Client: The target is bacterial small ribosomal subunit protein bS20: MPNIQSAKKRLRQSLVRRGRNRSAKSTIKTAIKRLQASVQAKEFDAARAQLTSLSKLLDQTASKGIIHSNKASRTKSRLSHFVKKAAAA

The starting nanobody, numbered sequentially like the target, is: QVQLVESGGGLVQAGDSLRLSCAASGRTFGVFSMGWFRQAPGKERERVASIMLILDETDYADSVKGRFTISRDNAKRTLYLQMNTLKPEDTAVYYCAAKTGSYYSYWGQGTQVTVSS

Here is the predicted structure of the unmutated complex.
């Protein structure tokens, strides 16, 4: 009986954390899609600016523990390579 | 100029497993997503599983969640579909597809999967 209030608090905190994490991951996915669209349109100055902002977003998201730092590093590397290969084509 | 070749289909019994493979070649650096689609006779082609390559983010049709797993081997440029606990309803031609823009524009020839009860 004594832990009913603690369980309600844990549930509330879990739901808030889950919502924040989903929002941050959705923001990353949207930013990647925007970058892909710029590359497809051959707007490489815009794509490079978007890559810079997205790299910062990935680092910030990792620092909050929402994604692992290795995932942030791998994603930045893949995006940088993608933009460079597309611009050279 | 992405070429996709599926393999691994066949005739199996309900409850069995199969692993499909899709070999990718050509200019694959521009591929954003890959996926497995299927089409049963008289039905529309449906997405079974997909992976967004930048994030390794996977998505599955509700009918296959928990039974099918999409994966890839970057060194071999190969996409896989592990199909467990197969049902007669899974009978279809399975296609590998690649997305370089807004739509899946590159398709393999398909591989037949037949699940008998």
């Amino acid at each position: 009986m004594p832990n009913i209030q603690s369980a309600k608090k844990r549930l509330r905190q879990s739901l808030v954390r889950r919502g924040r994490n989903r929002s941050a991951k959705s923001t990353i996915k949207t930013a990647i899609k925007r970058l892909q669209a710029s590359v497809q349109a051959k707007e490489f100055d815009a794509a490079r600016a978007q890559l810079t902002s997205l790299s910062k977003l990935l680092d910030q998201t990792a620092s909050k523990g929402i994604i692992h730092s290795n995932k942030a590093s791998r994603t930045k590397s893949r995006l940088s390579h993608f933009v460079k290969k597309a611009a050279a084509a | 100029q992405v070429q996709l070749v599926e393999s691994g289909g066949g005739l199996v019994q309900a409850g069995d497993s199969l692993r499909l493979s899709c070999a990718a070649s050509g200019r694959t650096f521009g591929v954003f997503s890959m996926g497995w689609f299927r089409q049963a006779p008289g039905k529309e082609r449906e997405r079974v599983a997909s992976i967004m390559l930048i994030l390794d983010e996977t998505d599955y049709a509700d009918s296959v969640k928990g039974r099918f797993t999409i994966s890839r081997d970057n060194a071999k440029r190969t996409l896989y579909l592990q199909m467990n606990t197969l049902k007669p309803e899974d009978t279809a031609v399975y296609y590998c597809a690649a997305k370089t823009g807004s739509y899946y524009s590159y398709w393999g020839q398909g591989t037949q999967v037949t699940v008998s009860s």

Consultant: All structures and binding outcomes here are computed predictions, not measurements.

Client: Binder Ile54 packs against target Ile32, Arg78 and Leu79, and binder Glu57 forms a salt bridge with target Lys29. Quick check on I54L with E57Y: predicted gain, loss, or wash?

Consultant: A large loss. No reliable pose emerges, so contacts cannot explain it, though removing an acid beside a lysine may contribute.

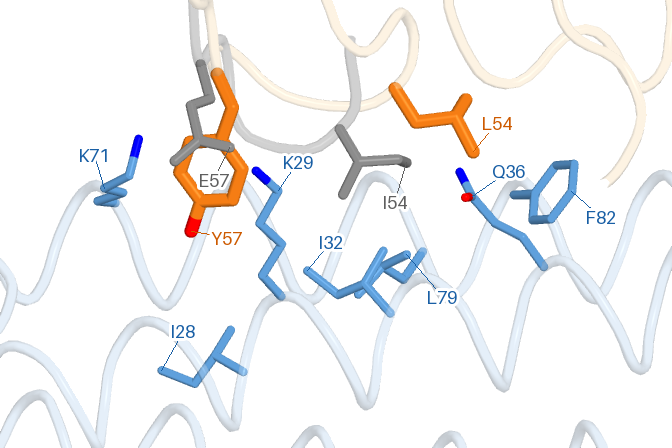
I54L and E57Y near target Lys29, Ile32 and Leu79, with old side chains gray, new ones orange and target residues blue. Only one of the repeated predictions is pictured each time, with dashes for its possible hydrogen bonds; the text follows the consensus of the predictions, so the two can differ.

Client: Binder Met52 rests on target Lys29 and Ile32, and binder Glu57 pairs with that lysine. How does predicted affinity change with M52H and E57D?

Consultant: It rises, making this the best design so far, and both substitutions carry forward. His52 only grazes target Ile32, while Asp57 pairs with target Lys71. Binder Phe29 gains target Phe82 and Ala86, and the binder's Gly30 backbone bonds to target Gln36. The loops may seat better, but neither substitution can take sole credit.

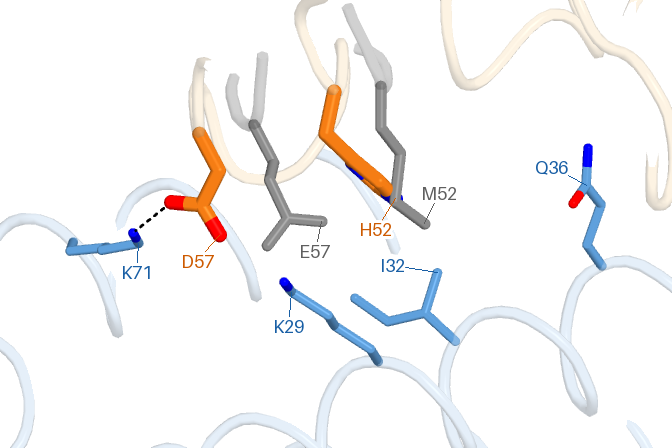
M52H and E57D with target Lys29, Ile32 and Lys71.

Client: Binder Phe29 touches target Phe82, Lys85 and Ala86; binder Asp56 pairs with target Arg74 and Arg78. How does predicted binding shift, if at all, with F29Y and D56E?

Consultant: Sharply downward. Tyr29 trades target Phe82 for Ala89, while Glu56 keeps both salt bridges. The lost aromatic contact or the longer acid could be responsible.

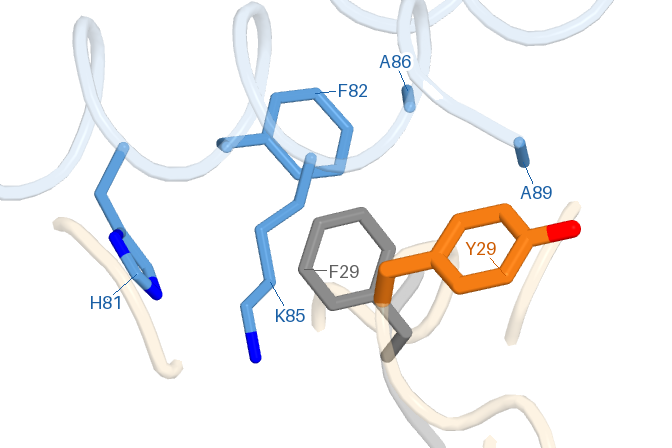
F29Y with target Phe82, Lys85, Ala86 and Ala89.

Client: Binder Leu55 lies against target Lys29, Ile32 and Lys71; the binder's Thr100 backbone bonds to target Gln36 and Gln40. Do L55H and T100S leave predicted binding intact?

Consultant: No, they impair it severely. His55 loses packing on target Ile32 and Lys71, and Ser100 scarcely reaches target Gln40. A polar ring may replace leucine poorly.

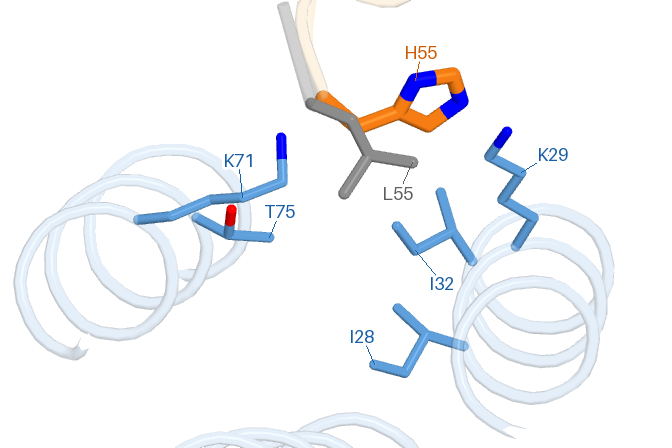
L55H with target Lys29, Ile32 and Lys71.

Client: Binder Phe32 contacts target Ile32, Gln36 and Phe82; binder Asp57 pairs with target Lys71. Claim: F32Y with D57W beats the best design so far. Agree?

Consultant: Disagree; it is predicted to bind worse. The pose shifts, Tyr32 leaves target Ile32, and Trp57 lies against target Ile32, Lys71 and Thr75. That packing may not repay the lost salt bridge.

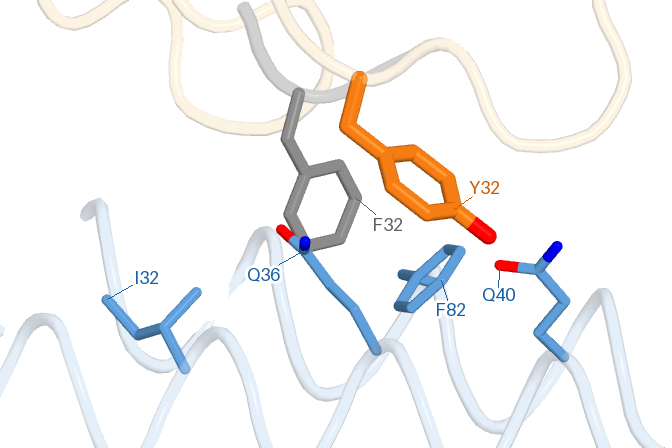
F32Y with target Ile32, Gln36 and Phe82.

Client: Binder Phe29 sits on target Phe82, Lys85 and Ala86, while binder His52 grazes target Ile32. F29W with H52W: gain, loss, or wash?

Consultant: A predicted wash. Trp52 packs against target Lys29, Ile32 and Lys33, but Trp29 loses target Phe82, and binder Asp56 loses target Arg74. Gains and losses plausibly cancel.

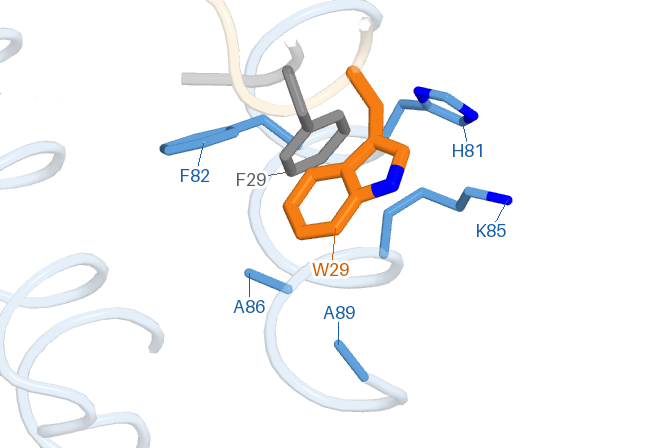
F29W with target Phe82, Lys85 and Ala86.

Client: Binder Phe32 spans target Ile32, Gln36 and Phe82; binder Thr100 bonds to target Gln36 and Gln40. Describe the effect of F32N with T100Q.

Consultant: Predicted affinity falls. Gln100 bonds to target Gln40, but Asn32 merely brushes target Gln36, suggesting the ring's nonpolar packing is missed.

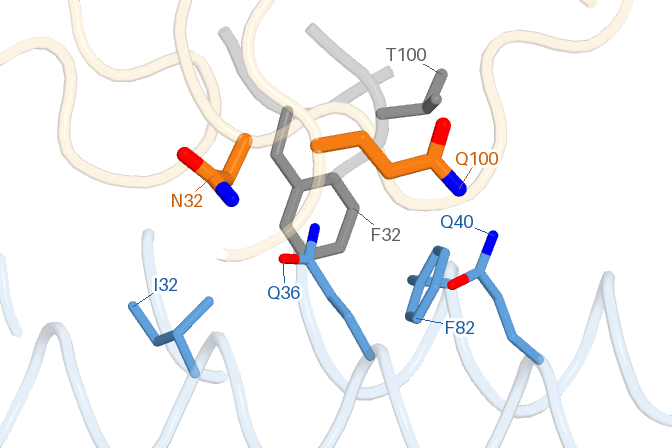
F32N and T100Q with target Gln36, Gln40 and Phe82.

Client: Binder Gly30 bonds to target Gln36; binder Ile54 touches target Leu79 and bonds through its backbone to target Arg78. Which way do G30A and I54T move predicted binding?

Consultant: Far downward. Thr54 keeps those contacts, but Ala30 loses its bond, the pose shifts, and binder Phe32 leaves target Ile32 and Phe82. Either the added methyl or threonine's polarity might unsettle the fit.

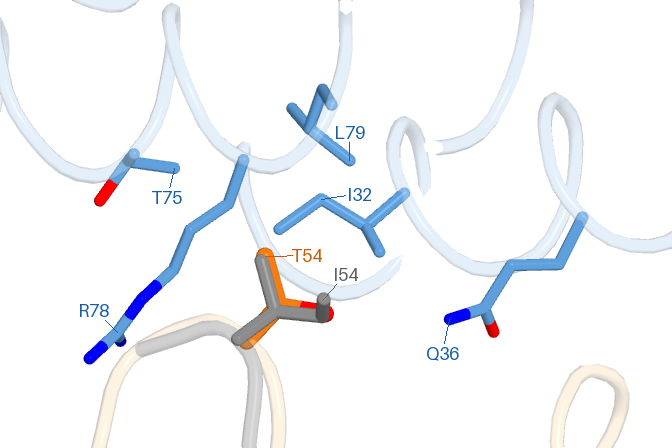
I54T with target Ile32, Arg78 and Leu79.

Client: Binder Leu53 skims target Arg78, and binder Leu55 covers target Lys29, Ile32 and Lys71. Does binding survive L53F with L55S?

Consultant: No, it is predicted to be much weaker, with no dependable pose to inspect. Losing leucine's nonpolar bulk at 55 is one possible cause.

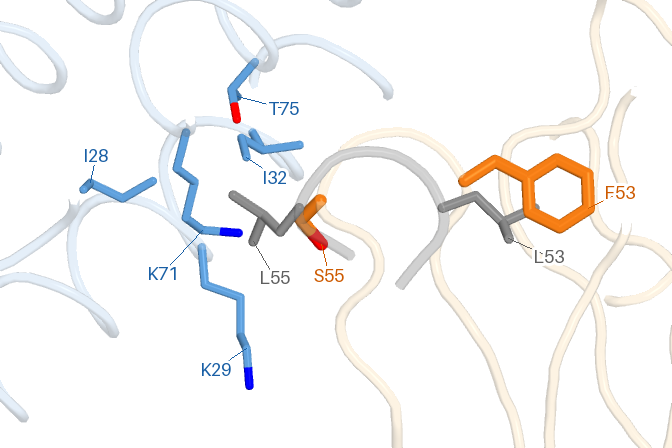
L55S and L53F with target Lys29, Ile32 and Lys71.

Client: Binder Phe32 meets target Ile32, Gln36 and Phe82; binder Thr100 bonds to target Gln36 and Gln40. Claim: F32L with T100L binds better. Agree?

Consultant: Disagree; modelled binding is worse. Leu32 misses target Ile32, and Leu100 rests on target Gln40 without hydrogen bonds. Either loss could matter.

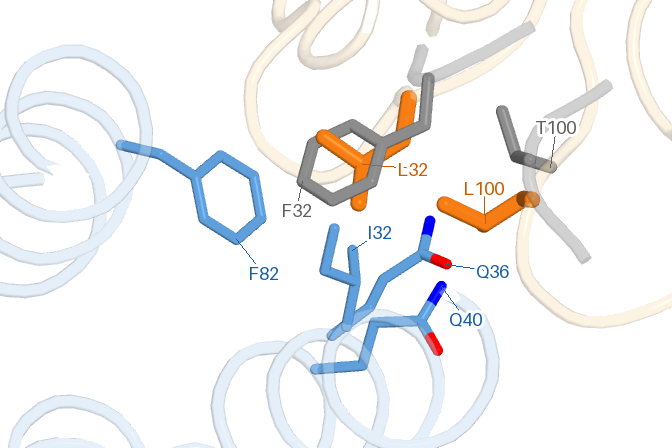
F32L and T100L with target Ile32, Gln36 and Gln40.

Client: Binder Lys99 has no stable target contact, while neighboring Thr100 bonds to target Gln36 and Gln40. K99E with T100S: gain, loss, or wash?

Consultant: A predicted gain, and both substitutions join the best design so far. Ser100 hydrogen-bonds to target Gln40, while Glu99 also lacks a steady partner. Contacts don't explain the gain, though the charge reversal may suit this basic target. In hindsight, L55H looks the likelier culprit in its pairing with T100S.

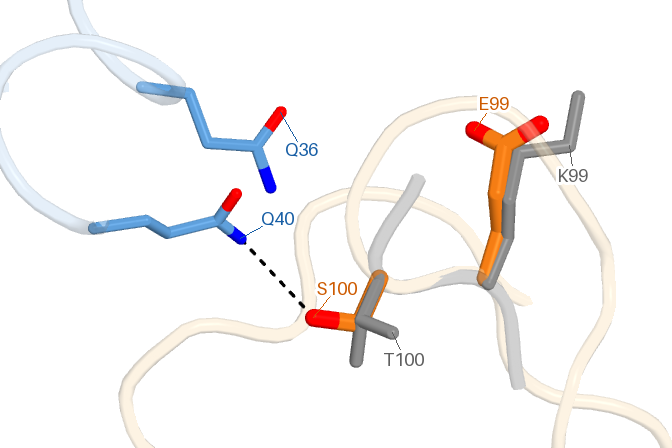
T100S and K99E with target Gln36 and Gln40.

Client: Binder Leu55 packs against target Lys29, Ile32 and Lys71; binder Asp56 bridges target Arg74 and Arg78. What happens with L55Y and D56L?

Consultant: Predicted affinity falls steeply. Tyr55 reaches target Lys25 and Ile28 but leaves Ile32, and Leu56 cannot form the salt bridges, probably a major cost.

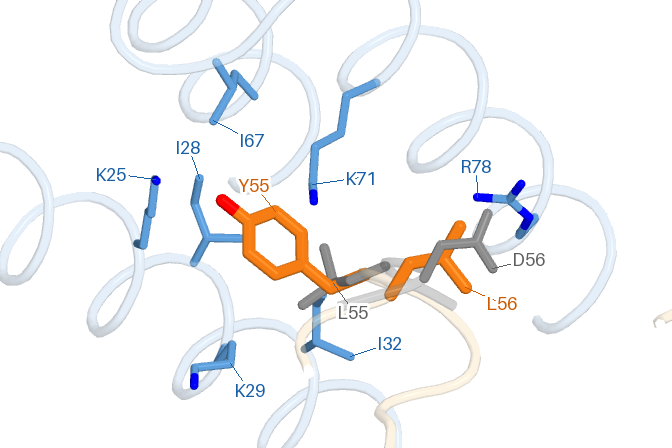
L55Y and D56L with target Lys25, Ile28, Lys71 and Arg78.

Client: Binder Ser33 has no steady partner; binder Leu55 contacts target Lys29, Ile32 and Lys71. Does predicted binding shift with S33R and L55I?

Consultant: It shifts downward. Arg33 finds no partner, and Ile55 bonds to target Lys71 but packs only against target Lys29. Altered branching or added positive charge may be unfavorable.

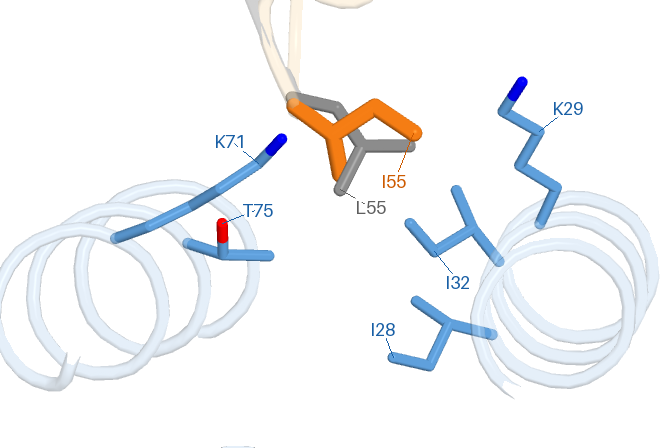
L55I with target Lys29, Ile32 and Lys71.

Client: Binder Ile54 rests on target Arg78 and Leu79; binder Ser102 brushes target Lys33. Do I54Y and S102L preserve predicted binding?

Consultant: No, they weaken it greatly. Tyr54 keeps those contacts and adds a backbone bond to target Thr75, while Leu102 remains peripheral. The contacts offer no clear explanation.

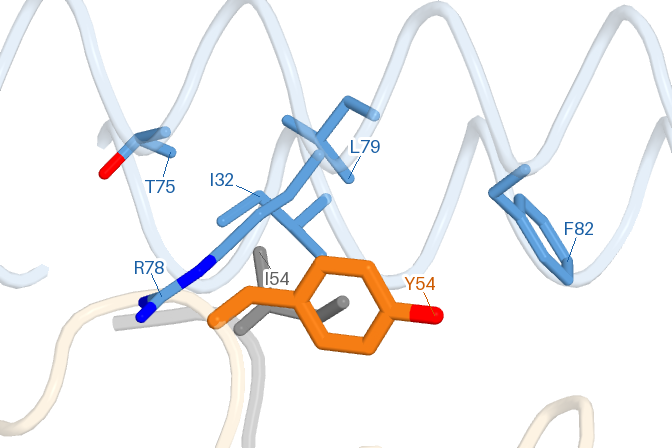
I54Y with target Thr75, Arg78 and Leu79.

Client: Binder Asp56 pairs with target Arg74 and Arg78, and binder Asp57 with target Lys71. Claim: the D56E, D57I variant is the better binder. Agree?

Consultant: Disagree; computed binding is far worse. The nanobody docks differently, with Glu56 at target Lys84 and Ile57 at target Arg48. The aspartate pair probably helps hold the original orientation.

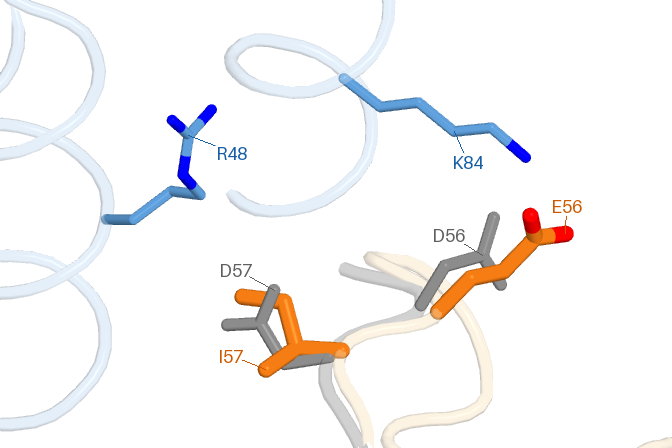
D56E and D57I near target Arg48 and Lys84, with the old binder overlaid on the new pose.

Client: Binder Phe32 touches target Ile32, Gln36 and Phe82; binder Ser102 skims target Lys33. F32I with S102L: gain, loss, or wash?

Consultant: A large predicted loss. The new isoleucine touches only target Lys33 and Gln36, and Leu102 adds little contact. Lost ring packing is a plausible cause, but S102L appears in two poor variants and may contribute.

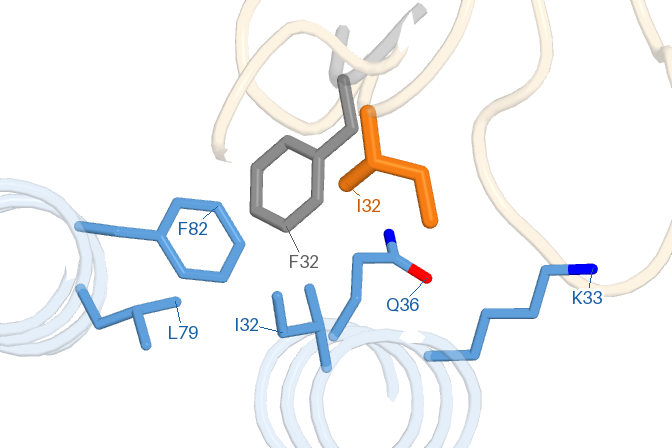
F32I with target Ile32, Lys33, Gln36 and Phe82.

Client: Binder Phe29 lies on target Phe82, Lys85 and Ala86; binder Gly30 bonds to target Gln36. Describe the change with F29H and G30D.

Consultant: Predicted affinity holds steady, and neither is kept. His29 only grazes target Phe82 and Lys85, while Asp30 retains the backbone bond. Extra negative charge might offset the thinner packing.

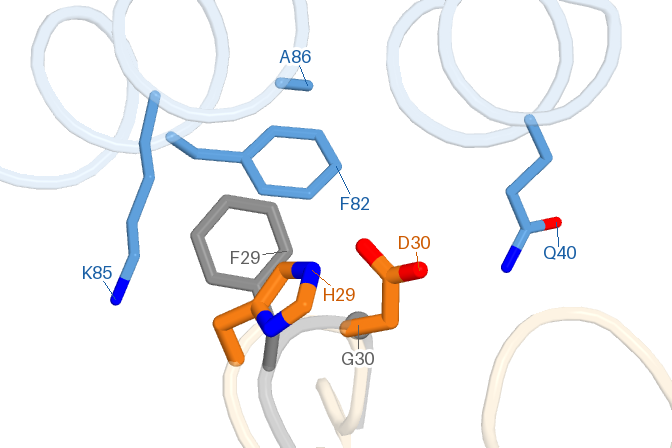
G30D and F29H with target Gln40, Phe82 and Lys85.

Client: Binder Phe29 meets target Phe82, Lys85 and Ala86; binder Ile54 meets target Arg78 and Leu79. Where do F29V and I54L take predicted binding?

Consultant: Downward. Val29 hardly reaches target His81 and Phe82. Leu54's backbone bond moves from target Arg78 to Thr75, and binder Asp56 loses that arginine too. Side-chain shape at 54 may position the surrounding loop.

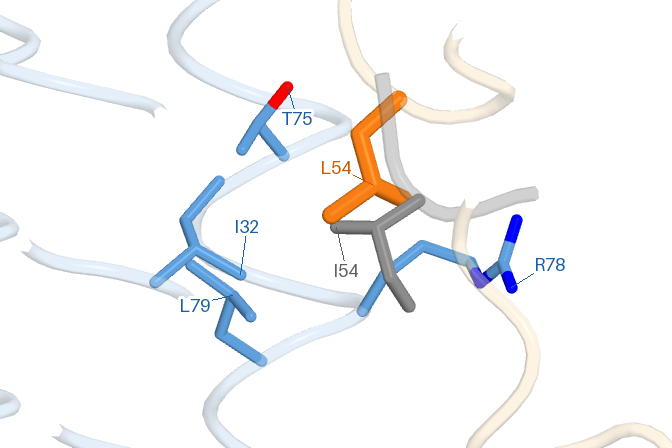
I54L with target Thr75, Arg78 and Leu79.

Client: Binder Phe29 and Phe32 share target Phe82, the first also touching target Lys85 and Ala86, the second target Ile32 and Gln36. Do F29I and F32Y leave predicted binding intact?

Consultant: No, it suffers badly. Ile29 contacts target Val39 and Phe82, Tyr32 contacts target Lys33 and Gln36, and binder Gly30 loses its bond. Disrupting the aromatic cluster is a likely cause.

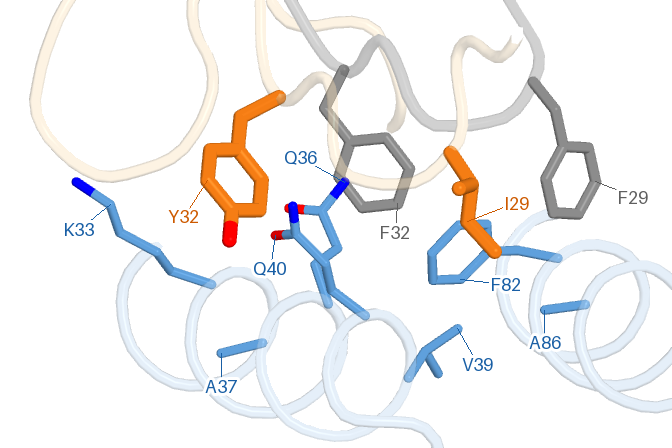
F32Y and F29I with target Lys33, Gln36, Val39 and Phe82.

Client: Which design is best overall?

Consultant: The one carrying M52H, E57D, K99E and T100S, predicted to bind far better than the start: QVQLVESGGGLVQAGDSLRLSCAASGRTFGVFSMGWFRQAPGKERERVASIHLILDDTDYADSVKGRFTISRDNAKRTLYLQMNTLKPEDTAVYYCAAESGSYYSYWGQGTQVTVSS

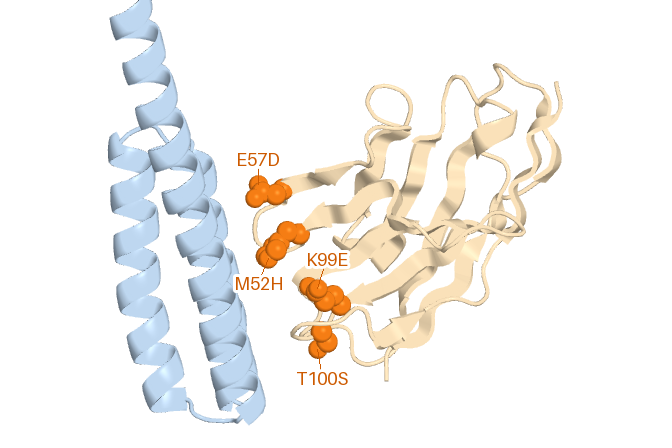
The final complex, with the target pale blue, the binder pale orange and side chains changed from the start as orange spheres.

Client: What does this target want from a binder?

Consultant: The predictions favor nonpolar packing on its helices, flanked by acids, though paired substitutions leave individual contributions uncertain.

In the binder's CDR2, they favor Ile54 against target Arg78 and Leu79, and Leu55 against target Lys29, Ile32 and Lys71. Short acids suit the next positions: Asp56 for target Arg74 and Arg78, and Asp57 for target Lys71.

In CDR1, they favor Phe29 and Phe32 around target Phe82, with a backbone bond from position 30 to target Gln36. Binder positions 29 and 52 accept other rings in some combinations. In CDR3, Glu99 is favored together with Ser100, which bonds to target Gln40.

They argue against replacing binder Phe32, Ile54, Leu55 or Asp56, even conservatively, or removing the acid at 57: every variant doing so has weaker predicted binding.